User: A tryptophan sits amid leucines and phenylalanines in a site on my target, the Hikeshi-like domain-containing protein from Pentapetalae.

Target: MFGVVFPNRSFPMDISSFAQIDTTHWILDMNTFVEVCIFLLNGLSLPPEKALAVYIQSPGSPFLYCGAVAFGRPSAVLQLPWPDPGGQMQLTADAAPISAKIGVSVEDLASLPSLDVAAEKRIERLALKVGENLFNFMQSFCGVDGSKLVVPIDILDRWFKKFQERSKRDPEYLKGFAL

Starting minibinder: SESYLSEEERKIYSQIKKFRKQYREFVKENKGAKKIKLSPTRDGGSLIFILEHKGHVEELRFSVR

Structure prediction before any mutation:
């Protein structure tokens, strides 16, 4: 049905590497790798309205949704947002082998908020920074009226022309907003 | 030329284009305006610009959804 690989960390694995907990859920113990490549194997077994949703779990925590693959997008590299910024799990003296988990489940495609949670967050953050750039530009041309900016009606055309020229000269311009 | 843009960059440019279209519609409804008032605000992960001219108020959302 599906395969996974942890880029630069593992060989490709298939569903047989996972522990199946029921007809629609699979779990694999793993190190806290930062990304996973997941793909449908000959995806005819997955109905178009269904998706394979991917989750991660630190020990003692709930599963966190990361994203999904489906018939319309049969493969993805998903970033795995481990909740510990240090990125490493600690073993306890009294526990069985403790590791992070990756979970795969069959779910309704329509019920999922996004196919790639990390990508949506990155895009949202970039959009916010671009909007702040626009606001700062407006402030350089504004008149005074208390708490409100008074701007020329062509302000967006002026801003976009400048923004576009900067983007052509610097291919990394948008990435710089993430600083 | 657009083939060199990442998927993320394309989405940002698409949102800018959509936002500019909405702004132009506000301008068209306020013929003769040379300046307008605006106020930025935030709603979660979105930046909102509240546009105002002679009592006509519009809310333009800048977001990637």

How do they fit together?

Advisor: The binder's helix lies against target Trp159 and its hydrophobic neighbours, while its first strand pairs with target Leu149 and Val151. All structures and binding effects here are predicted, not measured. Residues numbered up to 65 are the binder's, and those above 100 are the target's. Each round is compared with the template, the best design so far.

User: I'm considering Tyr13Trp with Arg42Phe. Tyr13 touches Phe160, Phe163 and Leu174 and hydrogen-bonds to Ser167; Arg42 grazes Glu132. Worth it?

Advisor: Not for binding; no change is expected, so the template stays. Trp13 keeps both phenylalanines without the hydrogen bond, suggesting that the ring matters most. Phe42 meets Leu128.

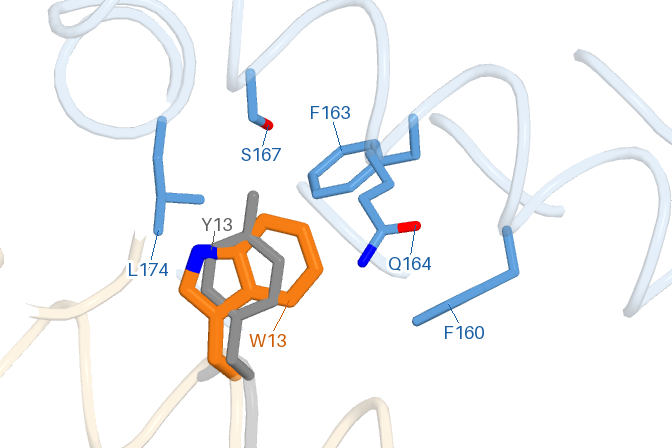
Tyr13Trp near target Phe160, Phe163 and Ser167, with the old side chain gray, the new orange and target residues blue. Here and below, any dashes link polar atoms that lie close in one sampled model; the text counts only contacts that most of the models share.

User: Are Glu8Asp, Val27Glu, Phe49Arg and Arg65Tyr a gain or a loss? Glu8 salt-bridges Arg122, Val27 touches Ile153, Phe49 covers Leu134 and Met138, and Arg65 brushes Glu120.

Advisor: A predicted loss. Asp8 keeps the bridge, but Arg49 leaves the hydrophobic patch and Glu27 approaches the similarly charged Asp157. Either could be responsible.

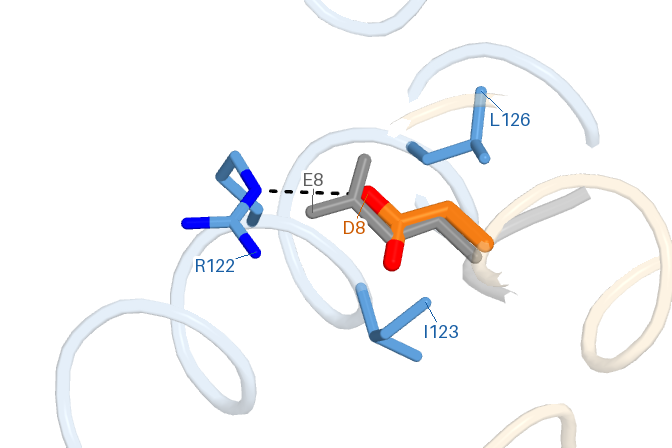
Glu8Asp beside target Arg122 and Ile123.

User: Is Glu8Tyr with Arg20Trp likely to hurt? Glu8 pairs with Arg122, and Arg20 pairs with Asp157 while lying across Leu156 and Phe160.

Advisor: Yes, a large drop is predicted. Both rings keep the packing, and Trp20 hydrogen-bonds to Asp157, but both salt bridges vanish, which may be the cost.

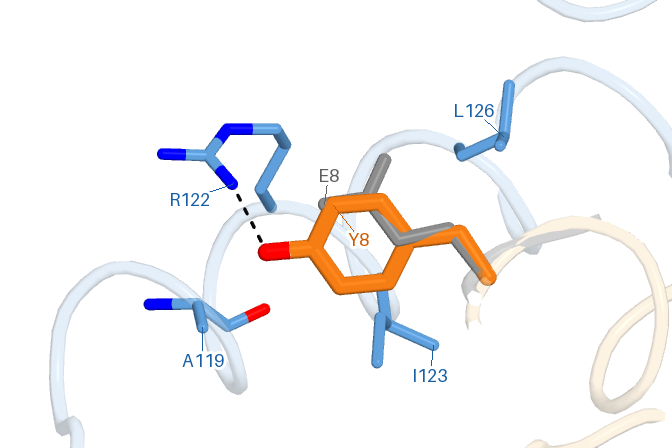
Glu8Tyr with target Ala119, Arg122 and Ile123.

User: Rate Leu38Gln with Glu52Arg: helps, hurts or neutral? Leu38 nestles against Met138, Leu149 and Val151; Glu52 salt-bridges Lys148.

Advisor: Hurts badly in the prediction, which yields no reliable placement for the binder. Burying a polar group and putting a positive charge near Lys148 are both plausible causes.

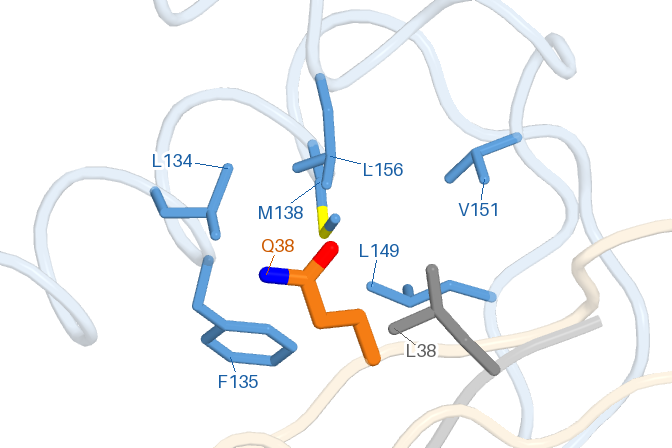
Leu38Gln, overlaid on the template's pose, near target Met138, Leu149 and Val151.

User: What affinity change is expected from Glu8Met, Tyr23Phe, Arg42Leu and Phe49Tyr? Tyr23 hydrogen-bonds to Ile153's backbone; the others contact Arg122, Glu132 and Met138, respectively.

Advisor: None to speak of. Met8 and Phe23 trade polar bonds for packing on Leu126 and Ile155, while Tyr49 bonds to Gly131's backbone. Gains and losses may cancel.

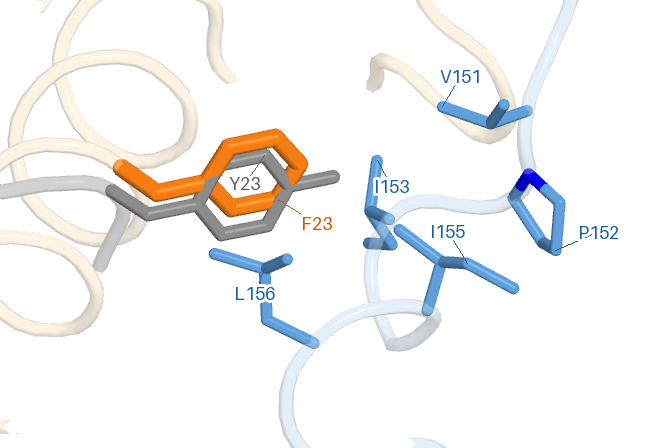
Tyr23Phe beside target Ile153, Ile155 and Leu156.

User: Are Arg20Pro, Tyr23Phe, Val64Ala and Arg65His worth it? Arg20 holds Asp157, Tyr23 holds Ile153, Val64 touches Ile123, Glu124 and Ala127, and Arg65 skims Glu120.

Advisor: Probably not; binding is predicted to fall. His65 bonds to Glu120, but Ala64 keeps only Ile123, and Pro20 loses the salt bridge and may distort the helix.

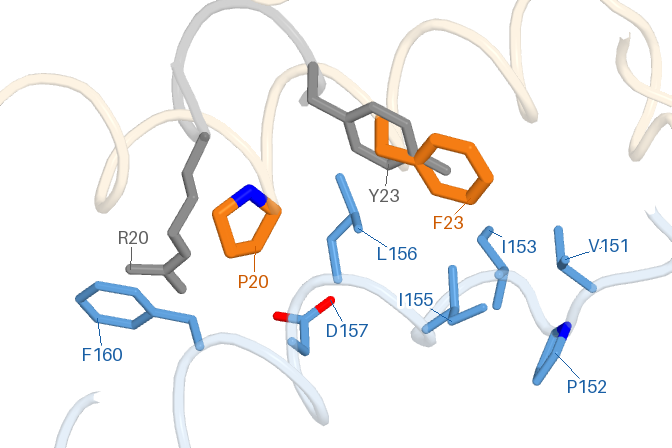
Tyr23Phe and Arg20Pro near target Ile153, Leu156 and Asp157.

User: Would Leu38Val with Pro40Leu be a gain or a loss? Leu38 contacts Met138, Leu149 and Val151; Pro40 rests on Phe135.

Advisor: A predicted gain, and this becomes the template. Val38 keeps Met138 and the backbone bond to Leu149, Leu40 keeps Phe135, and binder Phe49 now reaches Phe135 too. Valine favors strands and proline disrupts them, so the pair may steady this one.

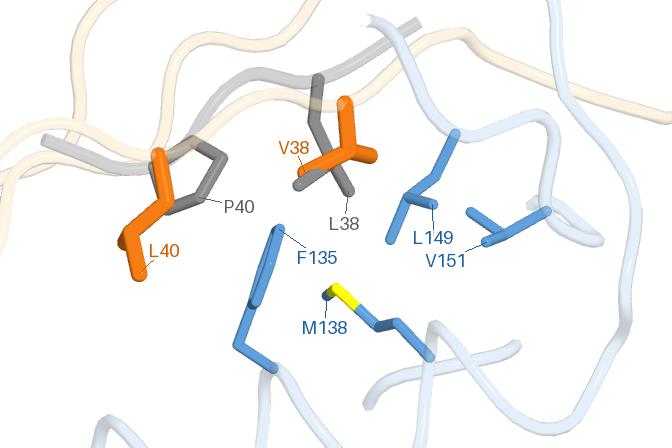
Leu38Val and Pro40Leu with target Phe135, Met138 and Leu149.

User: Will Lys34Phe, Leu47Trp, Glu52Gln and Phe62Thr hurt? Lys34's backbone bonds to Ile153, Leu47 touches Leu128, Glu52 pairs with Lys148, and Phe62 covers Ala127, Val130 and Gly131.

Advisor: Yes, weaker binding is predicted. The backbone bond survives and Trp47 still packs, but Thr62 hardly reaches the target and Gln52 offers only a hydrogen bond. Losing the ring or the charge could explain it.

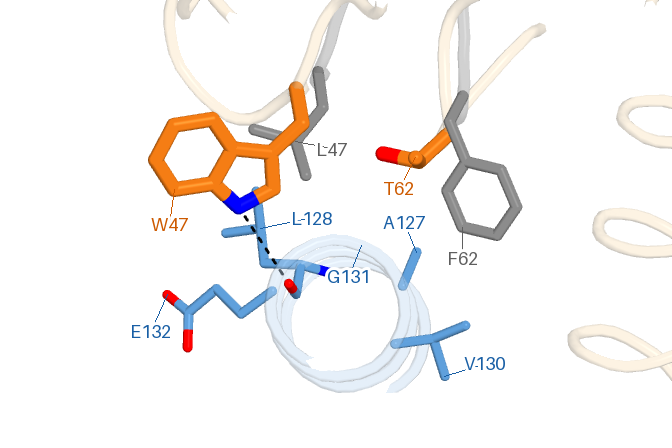
Leu47Trp and Phe62Thr near target Ala127, Leu128 and Gly131.

User: Rate Lys11Asn, Phe19Trp, Val38Trp and Leu40Met. In this template Lys11 salt-bridges Glu120, Phe19 touches Leu134 and Leu156, Val38 meets Met138, and Leu40 meets Phe135.

Advisor: They hurt, by prediction. Trp38 reaches more residues, but Trp19 makes only glancing contact and binder Ile36 stops packing against Val151. Two tryptophans may crowd this region.

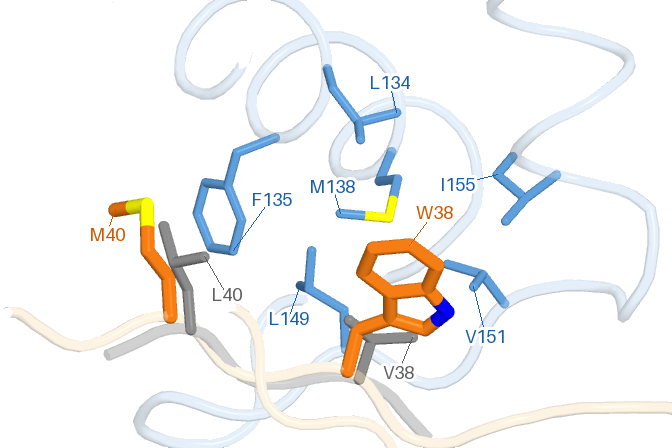
Val38Trp and Leu40Met among target Leu134, Phe135 and Met138.

User: What affinity change is expected for Lys11Asn with Ser46Thr? Lys11 contacts Glu120 and Ile123; Ser46 grazes Leu128.

Advisor: Essentially none. Thr46 has no stable contact, and Asn11 keeps Ile123 without the Glu120 bridge, which therefore seems dispensable.

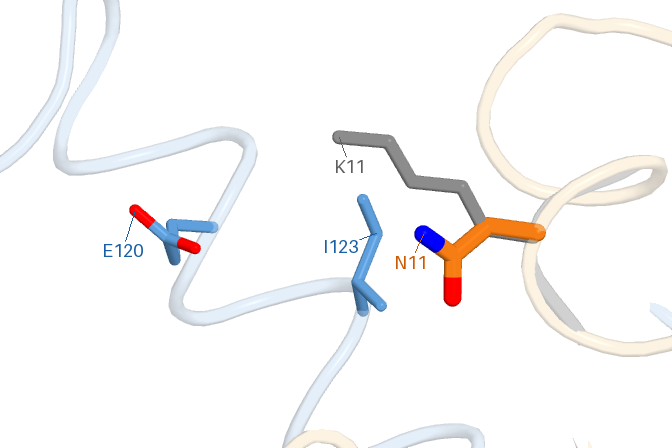
Lys11Asn beside target Glu120 and Ile123.

User: Is Lys11His with Phe49Leu worthwhile? Lys11 has that bridge, and Phe49 spans Gly131, Leu134, Phe135 and Met138.

Advisor: Probably not; predicted binding drops. His11 only brushes Ile123, and Leu49 abandons its patch for Leu156. Since the bridge seems dispensable, the missing ring is the likelier cause.

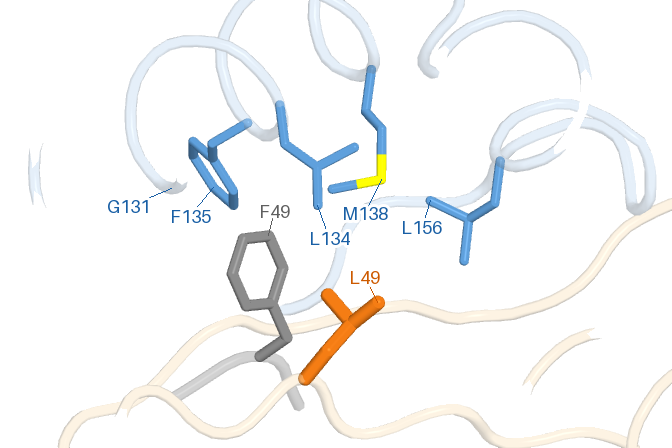
Phe49Leu with target Leu134, Phe135, Met138 and Leu156.

User: Gain or loss for Ile12Val, Tyr23Phe, Ile36Leu and Leu47Asn? Ile12 touches Leu126, Ala127 and Leu174; the others contact Ile153, Val151 and Leu128, respectively.

Advisor: Neither, as modelled. Val12 retains Leu126, Phe23 meets Ile155, Leu36 preserves the strand pairing, and Asn47 bonds to Leu128's backbone. These positions appear fairly tolerant.

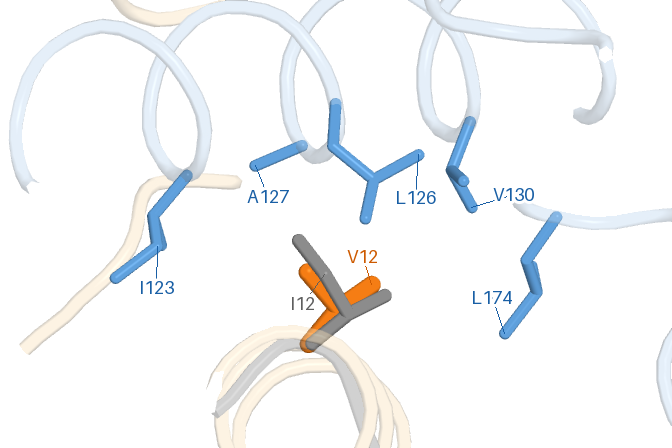
Ile12Val near target Leu126, Ala127 and Leu174.

User: Is Lys35Pro with Val38Leu likely to hurt? Lys35 lies on Val150 and Val151, and Val38 on Met138.

Advisor: No, predicted binding stays about level. Pro35 skims Val150 and binder Lys34 loses its backbone bond, but Leu38 adds Phe135 and Val151, perhaps compensating.

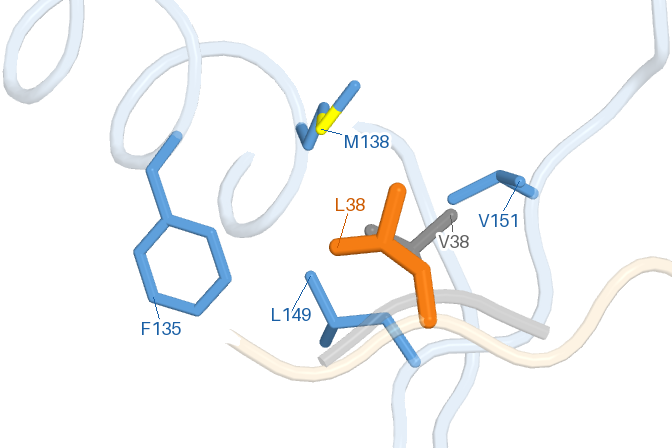
Val38Leu with target Phe135, Met138 and Val151.

User: Rate Tyr13Phe, Arg20Phe, Leu40Phe and Leu47Ile. Tyr13 bonds to Ser167, Arg20 pairs with Asp157, and the leucines touch Phe135 and Leu128.

Advisor: They hurt, according to the prediction. Phe40 and Ile47 keep those partners, but Phe13 slips off Phe160, and Phe20 reaches Trp159 while giving up the salt bridge. Each Arg20 replacement so far accompanies a loss, which implicates that bridge without isolating it.

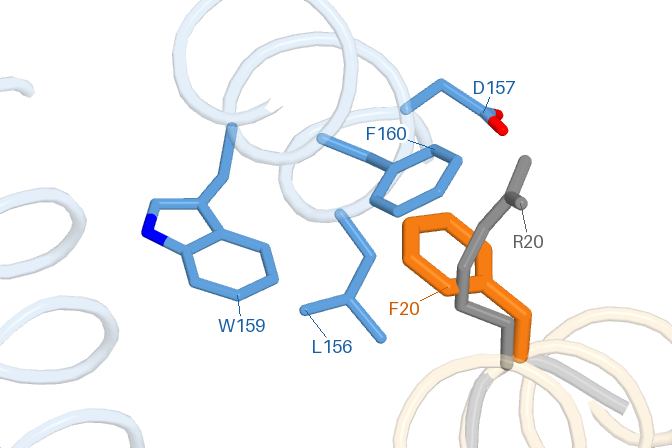
Arg20Phe beside target Asp157, Trp159 and Phe160.

User: What is the expected affinity change for Ile12Trp with Gly45Ile? Ile12 sits against Leu126, Ala127 and Leu174; Gly45 just reaches Glu124 and Leu128.

Advisor: A decrease. Trp12 gains Val130 and Ile45 rests on Leu128, yet binder Ile16 loses Phe163 and binder Phe19 loses Leu134. The added bulk may displace the helix.

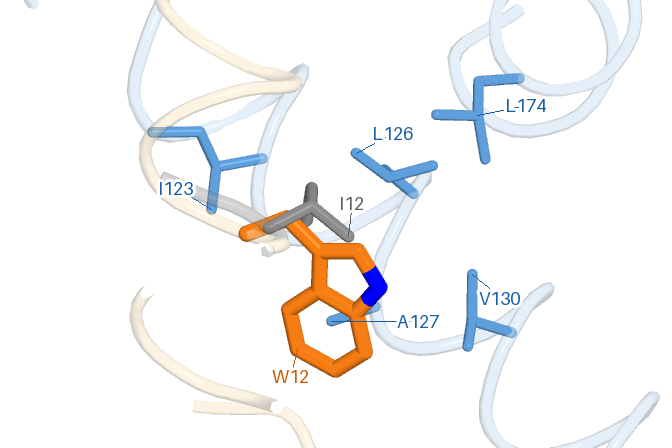
Ile12Trp among target Leu126, Ala127 and Val130.

User: I'm considering Glu9Trp, Ile12Val, Tyr13Phe and Ser63Gly. Glu9 and Ile12 both touch Leu174, Tyr13 bonds to Ser167, and Ser63 has no lasting contact. Worth it?

Advisor: Probably, yes. A gain is predicted, and this becomes the template. Trp9 spans Leu126, Val130, Leu174 and Phe177, Val12 keeps Leu126, Phe13 holds Phe160 and Phe163, and Gly63 grazes Ala127. Trp9 covering a hydrophobic patch is a plausible reason, though no variant tests it alone.

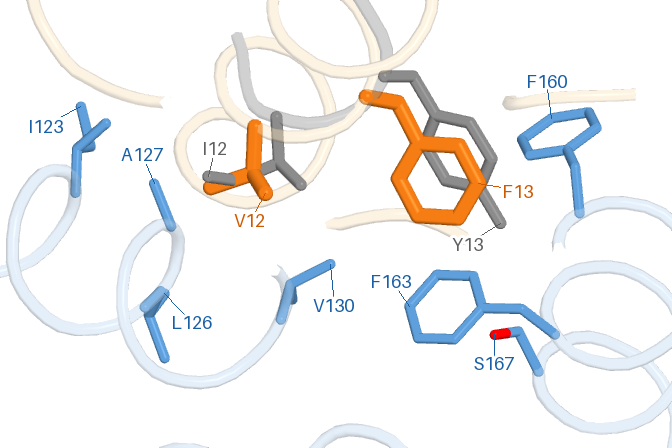
Tyr13Phe and Ile12Val near target Leu126, Phe160 and Phe163.

User: Would Ser3Ala with Phe19Leu be a gain or a loss? Ser3 has no stable partner; Phe19 touches Leu134 and Leu156.

Advisor: Neither is predicted. Ala3 stays free and Leu19 keeps only Leu156, so a smaller hydrophobic residue apparently suffices.

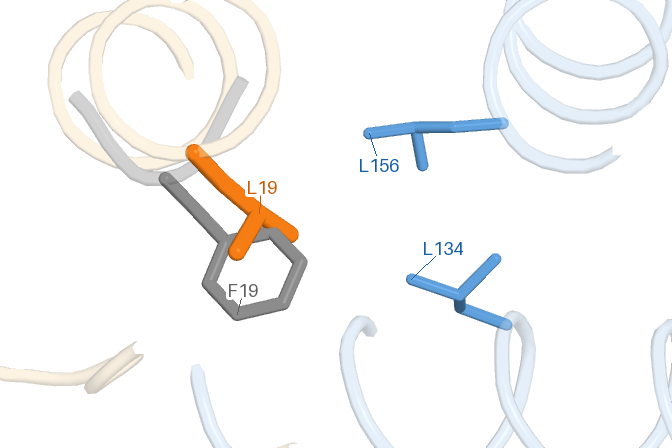
Phe19Leu beside target Leu134 and Leu156.

User: Which design comes out best?

Advisor: The predictions favor the one carrying Leu38Val and Pro40Leu, followed by Glu9Trp, Ile12Val, Tyr13Phe and Ser63Gly.

Final sequence: SESYLSEEWRKVFSQIKKFRKQYREFVKENKGAKKIKVSLTRDGGSLIFILEHKGHVEELRFGVR

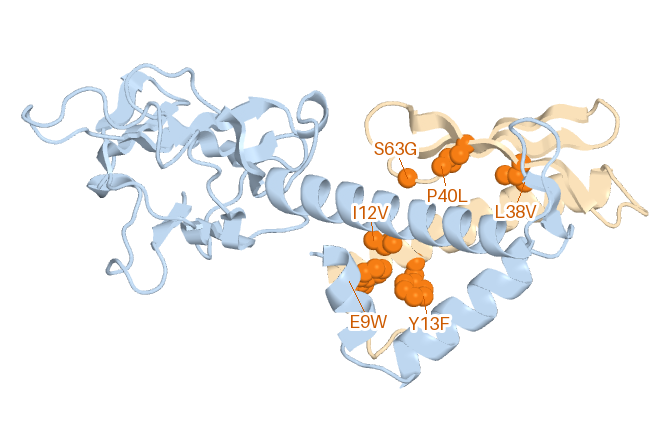
The final complex, with the target pale blue, the binder pale orange and the mutated side chains as orange spheres.

User: What does this target want from a binder?

Advisor: The predictions favor a broad hydrophobic face edged with complementary charges. On the binder's helix, that means aromatics at 9 and 13, a modest aliphatic residue at 12, phenylalanine or leucine at 19, and Arg20 facing target Asp157. Ile16 lies against target Trp159, though no round varies it.

On the binder's sheet, they favor backbone pairing through 36 and 38, valine or leucine at 38 alongside Leu40, rings at 49 and 62, and Glu52 opposite target Lys148.

They disfavor proline in mid-helix, strongly polar residues at 38, 49 or 62, like charges near target Asp157 or Lys148, and tryptophan at 12 or at 19 and 38 together. Every round combines mutations, so these single-position preferences remain inferences.